# Exploring nanobody substitutions against a PIN domain protein

The target is a PIN domain-containing protein from *Ignicoccus*.

Target sequence: MVAKGEAKVYLDGNVLLAASTLEDKLHDETVEFLDLVKKADWELVIGTPILLELEQLLYLGDMGWFRLRHALSALPKYEIKIIEDDHKKVLELANEYLNERVLSEKYFTNLLVIASATLGDVDYLVSWDSRRMANKSVVTAVNRVNLNKKLREIEIVTPKRLSQIIKEEVL

Starting nanobody, numbered sequentially rather than by an antibody scheme: EVQLVESGGGLVQAGGSLGLSCSASGLGFGIFSMGWYRQAPGKQREFVARIALYGITYYADTVKGRFTISRDNAKNTVYLQMNSLKPEDTAVYYCSSLLLNGKEYWGQGTLVTVSS

A model of the two together, with the target as the first chain:
Amino acid sequence: MVAKGEAKVYLDGNVLLAASTLEDKLHDETVEFLDLVKKADWELVIGTPILLELEQLLYLGDMGWFRLRHALSALPKYEIKIIEDDHKKVLELANEYLNERVLSEKYFTNLLVIASATLGDVDYLVSWDSRRMANKSVVTAVNRVNLNKKLREIEIVTPKRLSQIIKEEVL
Amino acid sequence: EVQLVESGGGLVQAGGSLGLSCSASGLGFGIFSMGWYRQAPGKQREFVARIALYGITYYADTVKGRFTISRDNAKNTVYLQMNSLKPEDTAVYYCSSLLLNGKEYWGQGTLVTVSS
């Protein structure tokens, strides 16, 4: 098994927020997942759409500020790197997903995350959202667009599923 | 070490204008947001204005429409343009920066005095 310790994992905002919010019912499982990724020596990343989501917390008063600081503190804690997005290309690809009806306009922020991960050449995009992100129908539609644009295919999975893969196939 | 240096404070008459700036140096992490707080004598420090990484701005209701925050990312500098100043704006103004590690840093403050 060659260089699997170099896999790159993009975290959706809900994963970062669950890891940084003690009261979240997914907190413990998310922390365990992040620890497994680090044990496997895989790279954790986020892109511009996640940072923009975090900026929105500024509008939620003191609780938003508290959550923001905790989410940002998770970046060095788990050695999460920020990929430098070409914002124009991310937006363009997200619009291609929208035009091909991968998801409805209501979920455009999800399409931005998928586009950011795709252009970041990650091995996995990880999300707790199994309806709009870690979903076989969505992944199939995304990869049809990606292949037509000569982009790499992407895997979108839950933290639970990727933890299983790491335990069974890497560690 | 992280250092924030404010400048531009001073004495100004009511109705006048004043510009503050704050430069950040010694950064081990990128800046998520920069902002201004103020503390009048005998009062608690209060939020004035904030500007986030991608340019979203937020203002306290008491300064909205009179103050404008902006930033120069190349210089790691934030500016606060204060117009239509009132004696109630008299305070020590503090620059703050929230870095991408979740830690907040503060400047030493600059005094703004608005005379009637």

Every structure and binding effect here, however plausible, is computed rather than measured.

## Gly102Leu

The binder's Gly102, in CDR3, only grazes target Arg69, Leu72 and Ser73. Does the nanobody attach better after Gly102Leu?

Result: No, it is predicted to attach less well. Leucine meets target Leu51 and Leu72 in a different binding orientation, suggesting the original has little room for it. The starting design remains the current lead.

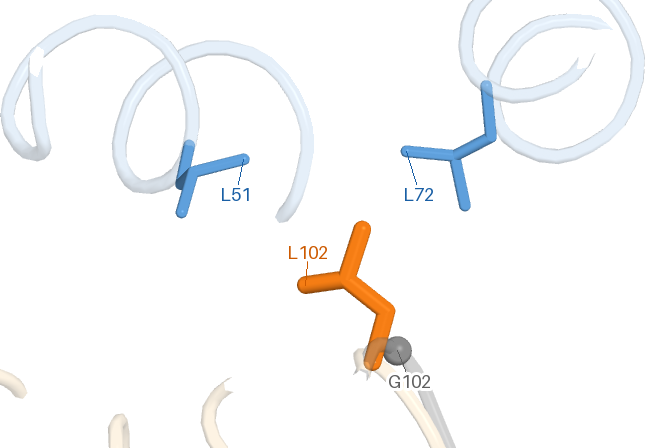
Gly102Leu with target Leu51 and Leu72, the old binder overlaid on the new pose (old side chain gray, new orange, target blue). These views use one predicted model apiece and draw its polar contacts as dashes; the text goes by what most predictions agree on, which may be fewer bonds.

## Ser33Gly

In CDR1, Ser33 brushes target Trp65. Would Ser33Gly make the binder better?

Result: Probably not; it looks far worse in the prediction, with no reliable binding arrangement. So faint a contact hardly explains this, though glycine may loosen the loop.

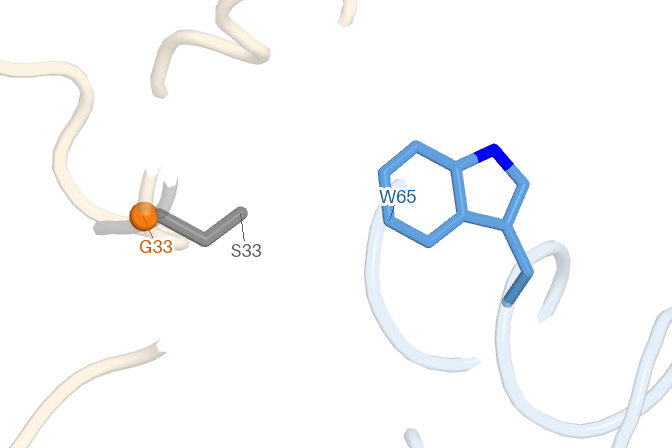
Ser33Gly, overlaid on the earlier pose, with target Trp65.

## Phe32Asp

The CDR1 residue Phe32 nestles among target Leu54, Glu55, Leu68 and Leu72. Does Phe32Asp leave affinity intact?

Result: No, predicted affinity drops sharply, and the binder cannot be placed with confidence. Burying a negative charge among leucines and beside a glutamate is probably costly.

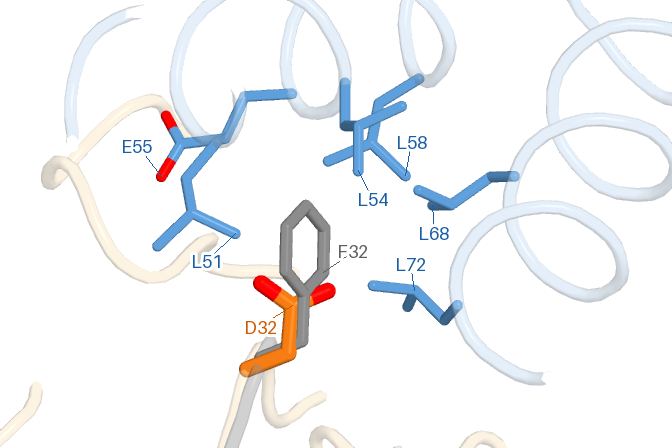
Phe32Asp, overlaid on the earlier pose, with target Leu54, Glu55, Leu68 and Leu72.

## Phe32Leu

Phe32Leu replaces the same ring, in its leucine-lined pocket, with a smaller hydrophobic group. What is the effect on binding?

Result: Negative, as modelled. The binder shifts, bringing its new leucine against target Leu51, Leu52 and Glu55. Polar contacts form elsewhere, but packing is lost, including binder Phe29 against target Pro76. Hydrophobicity alone seems insufficient.

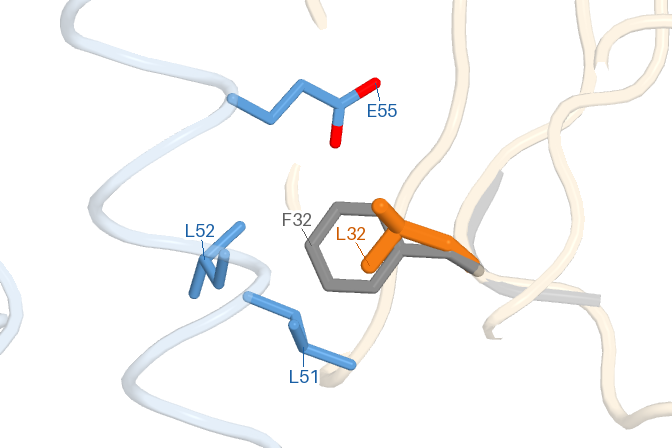
Phe32Leu with target Leu51, Leu52 and Glu55, the old binder overlaid on the new pose.

## Gly102Val

Back in CDR3, Gly102 skims target Arg69, Leu72 and Ser73. Is the Gly102Val candidate a weaker or stronger partner?

Result: Much weaker, the prediction suggests. No convincing complex emerges. Branched valine may crowd the target helix or resist a backbone shape that glycine allows.

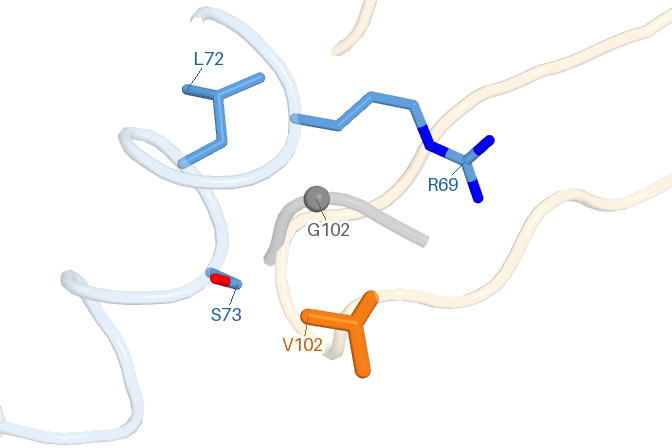
Gly102Val, overlaid on the earlier pose, with target Arg69, Leu72 and Ser73.

## Asn101Glu

Next door in CDR3, Asn101 rests against target Pro76. Does Asn101Glu make this a weaker binder?

Result: No, predicted binding is about unchanged. Glutamate keeps the proline contact, while binder Glu104 loses its salt bridge to target Arg69, apparently at little cost. The substitution is not kept.

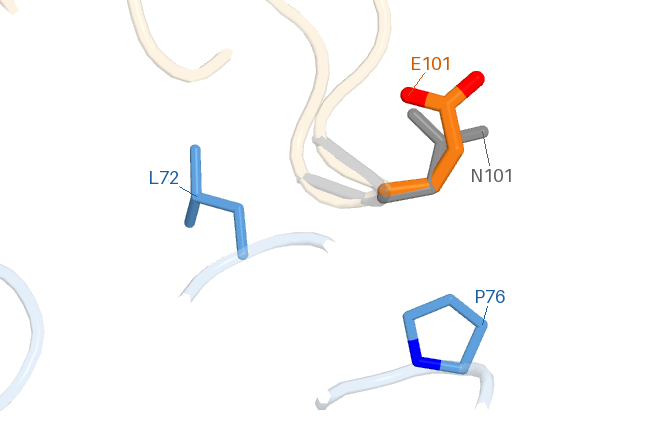
Asn101Glu with target Leu72 and Pro76.

## Ile56Thr

In CDR2, Ile56 makes only glancing contact with target Glu55, Gln56 and Tyr59. Does the binder attach better after Ile56Thr?

Result: Yes, it is predicted to attach better. Threonine hydrogen-bonds to target Glu55 and sits against Tyr59. Its hydroxyl offers the carboxylate a partner that isoleucine cannot, a likely source of the gain. This candidate becomes the current lead.

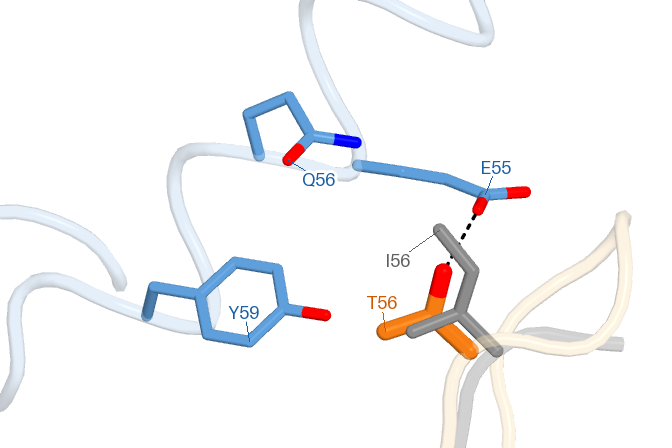
Ile56Thr with target Glu55, Gln56 and Tyr59.

## Tyr54Asp

Also in CDR2, Tyr54 lies across target Thr48, Leu51, Leu52 and Glu55, its backbone hydrogen-bonded to that glutamate. Would Tyr54Asp improve the binder?

Result: Probably not; the prediction looks about the same. Aspartate keeps the backbone bond and touches target Leu52, but puts like charge near Glu55, which loses its bond to binder Thr56. New contacts from binder Leu53 and Leu100 to target Leu51 may compensate. Tyrosine stays.

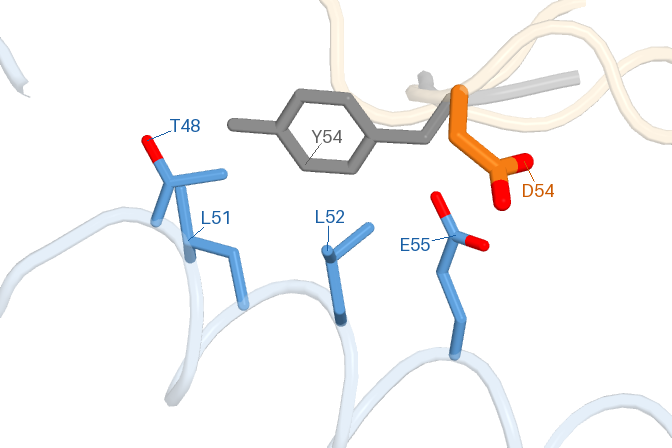
Tyr54Asp with target Thr48, Leu51, Leu52 and Glu55.

## Phe32Leu alongside Thr56

In the current lead, Phe32 still contacts target Leu54, Glu55, Leu68 and Leu72. Does Phe32Leu leave affinity intact in this setting?

Result: No, computed affinity falls steeply, and no dependable pose is found. The improved CDR2 apparently cannot make up for the missing ring.

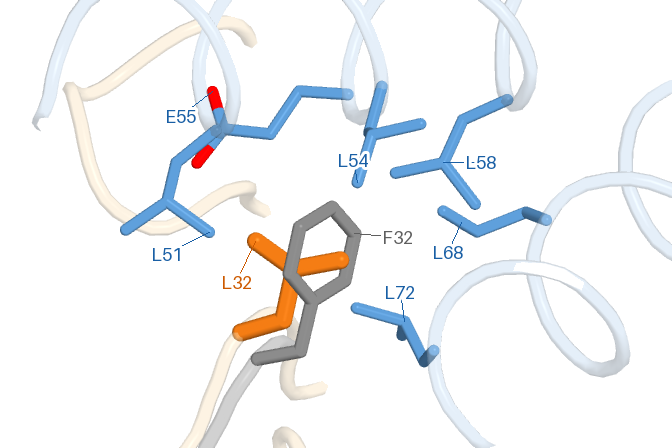
Phe32Leu with target Leu54, Glu55, Leu68 and Leu72.

## Tyr58Ile

The binder's Tyr58, in CDR2, leans on target Leu58 and Tyr59. How does Tyr58Ile affect binding?

Result: Positively, by a large predicted margin. Isoleucine touches the same two residues, while binder Gly55 and Thr56 gain backbone hydrogen bonds to target Glu55. The smaller side chain may let the loop settle around that glutamate. The current lead now carries Ile56Thr and Tyr58Ile.

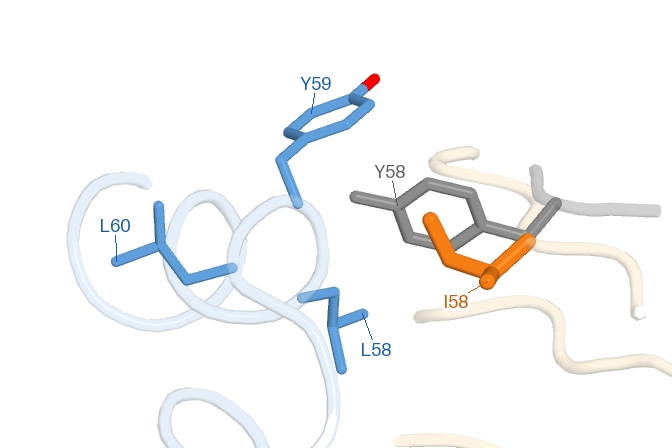
Tyr58Ile with target Leu58, Tyr59 and Leu60.

## Phe32Asn

Phe32Asn puts a neutral amide where the binder's ring meets target Leu54, Glu55, Leu68 and Leu72. Is this candidate a weaker or stronger partner?

Result: Far weaker, it appears from the model. Of those four contacts, only Leu72 remains. Even without a charge, a small polar group seems ill suited to this greasy pocket.

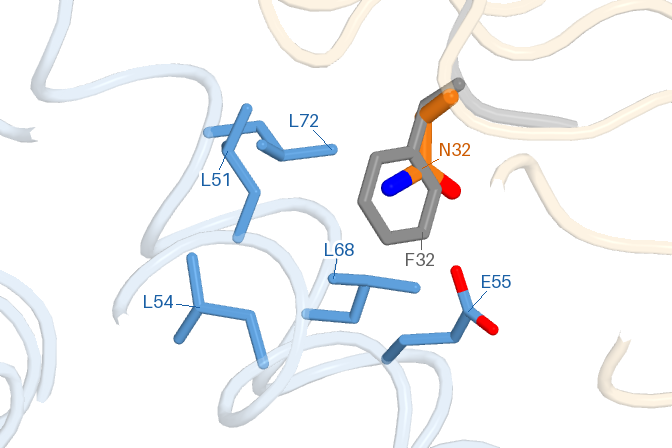
Phe32Asn with target Leu51, Leu54, Glu55, Leu68 and Leu72.

## Tyr54Arg

Binder Tyr54 covers target Thr48, Leu51, Leu52 and Glu55. Does Tyr54Arg, which adds a positive charge, weaken binding?

Result: Yes, binding is predicted to weaken. Arginine keeps its own backbone bond to target Glu55 but forms no salt bridge and leaves Leu51. Binder Leu53, Gly55 and Thr56 all lose their backbone bonds to the glutamate, which may explain the decline.

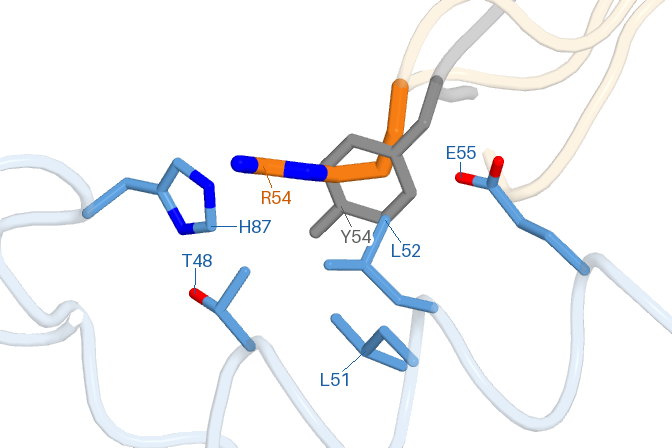
Tyr54Arg with target Thr48, Leu51, Leu52, Glu55 and His87.

## Thr56His

Binder Thr56 holds target Glu55 through both backbone and side chain, and touches Leu58 and Tyr59 on the same helix. Does the binder attach better after Thr56His?

Result: No, it is expected to attach less well. Histidine keeps a side-chain hydrogen bond to the glutamate but loses the packing, and the backbone bonds from binder positions 55 and 56 disappear. Its ring is probably too bulky for the snug fit.

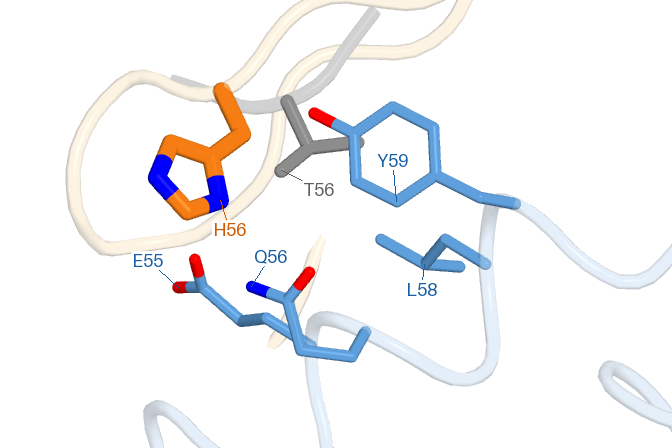
Thr56His with target Glu55, Gln56, Leu58 and Tyr59.

## Ile58Leu

Binder Ile58 sits against target Leu58 and Tyr59. Would Ile58Leu, a swap between isomers, make the binder better?

Result: Probably not; the modelled outcome is worse. The new leucine retains only target Tyr59, and binder Gly55 and Thr56 lose their backbone bonds to target Glu55. Where the side chain branches seems to matter for seating CDR2.

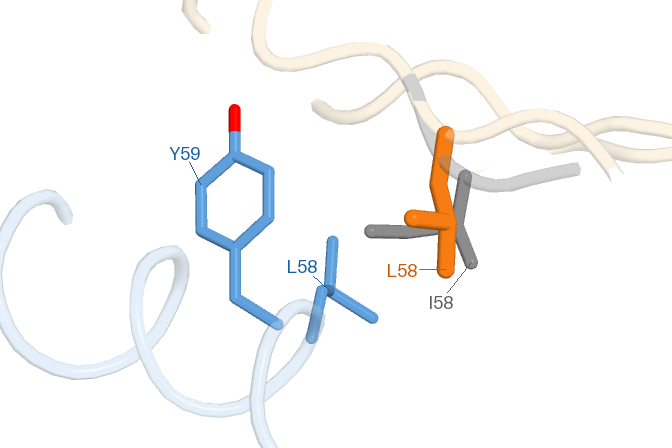
Binder Ile58Leu with target Leu58 and Tyr59.

## Phe32Leu alongside Thr56 and Ile58

With both CDR2 substitutions present, binder Phe32 remains among target Leu54, Glu55, Leu68 and Leu72. Does affinity survive Phe32Leu here?

Result: No, predicted affinity drops a long way. Leucine reaches only target Leu68 and Leu72. Its poor showing in three backgrounds suggests that spanning the pocket takes the larger ring.

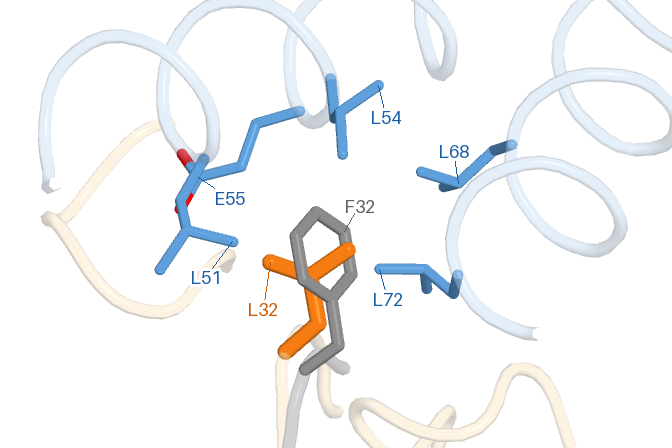
Phe32Leu with target Leu51, Leu54, Glu55, Leu68 and Leu72.

## Gly102Arg

Binder Gly102 lies just within reach of target Arg69, Leu72 and Ser73. What is the effect of Gly102Arg?

Result: Negative, and strongly so in the prediction, which yields no trustworthy placement. Repulsion from target Arg69 could contribute, but uncharged leucine and valine also do harm, pointing to limited space or backbone strain.

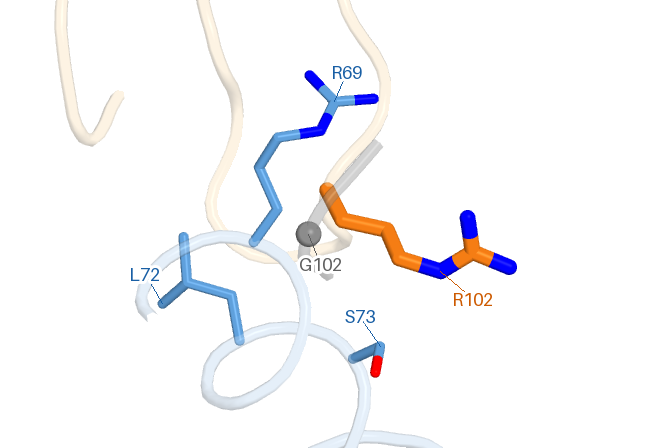
Gly102Arg, overlaid on the earlier pose, with target Arg69, Leu72 and Ser73.

## Ser33Trp

The binder's small Ser33 scarcely reaches target Trp65. Is the Ser33Trp candidate a weaker or stronger partner?

Result: Much weaker, by prediction. The new ring does press against target Trp65, but binder Gly55 and Thr56 lose their backbone bonds to target Glu55. Its bulk may prop CDR2 away from the surface.

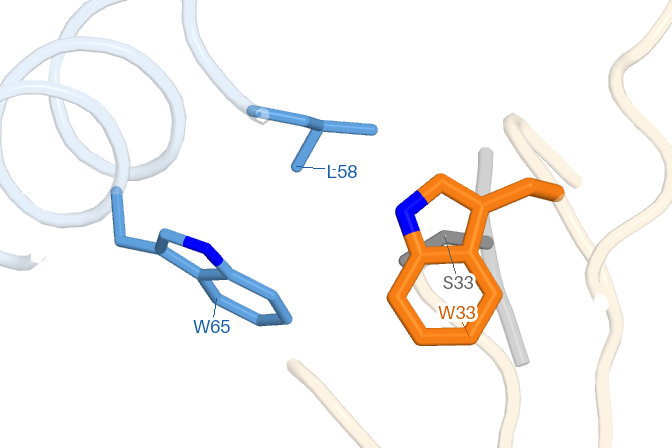
Ser33Trp with target Leu58 and Trp65.

## Ser33Val

Ser33Val replaces that same serine, at the edge of target Trp65, with a compact hydrophobic residue. Does it make this a weaker binder?

Result: No, a stronger one is predicted. Valine fits against target Leu58 and Trp65, and binder Phe32 gains contact with target Leu51. Filling a small gap seems to outweigh losing binder Gly55's backbone bond to target Glu55. This candidate becomes the current lead.

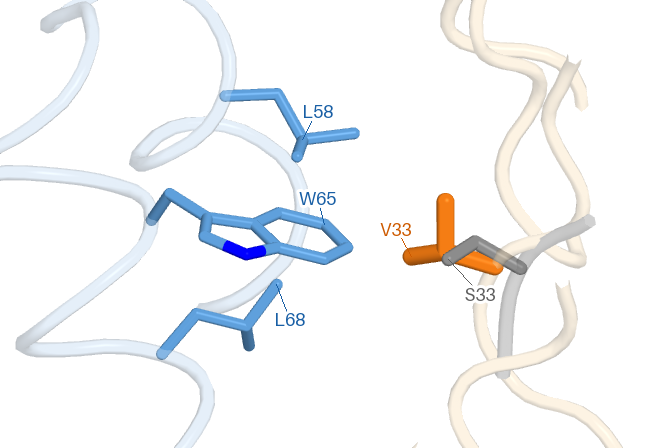
Ser33Val with target Leu58, Trp65 and Leu68.

## Ser33Val, Ile56Thr and Tyr58Ile together

The best design carries these three substitutions. It is predicted to bind far better than the starting nanobody, with a confidently modelled interface.

Final sequence: EVQLVESGGGLVQAGGSLGLSCSASGLGFGIFVMGWYRQAPGKQREFVARIALYGTTIYADTVKGRFTISRDNAKNTVYLQMNSLKPEDTAVYYCSSLLLNGKEYWGQGTLVTVSS

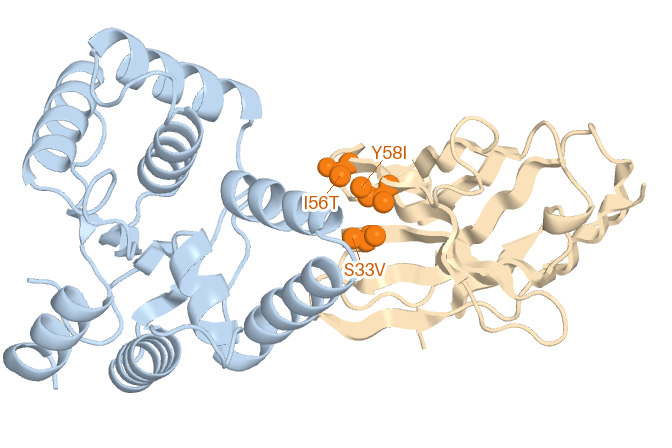
The final complex, target pale blue and binder pale orange, with the Ser33Val, Ile56Thr and Tyr58Ile side chains as orange spheres.

## What this target wants from a binder

The predictions favor well-fitted hydrophobic side chains on the target's leucine-rich helices. Binder Phe32 spans target Leu51, Leu54, Leu68 and Leu72, and outperforms every replacement tried. Position 33 does best with valine, while glycine and tryptophan both fare badly. Binder Leu98 covers target Trp65, Leu68, Arg69 and Leu72, though no substitution tests its importance.

They also favor a CDR2 that surrounds target Glu55 with hydrogen bonds, from the backbones of binder Leu53, Tyr54 and Thr56 and from the threonine hydroxyl. Isoleucine at binder position 58 appears to support this better than tyrosine or leucine.

Added charge brings no predicted gain: acidic residues are merely tolerated at binder positions 54 and 101, and arginine at 54 hurts. The models argue against smaller or polar residues at 32, bulky rings at 33 or 56, and replacing the glycine at 102.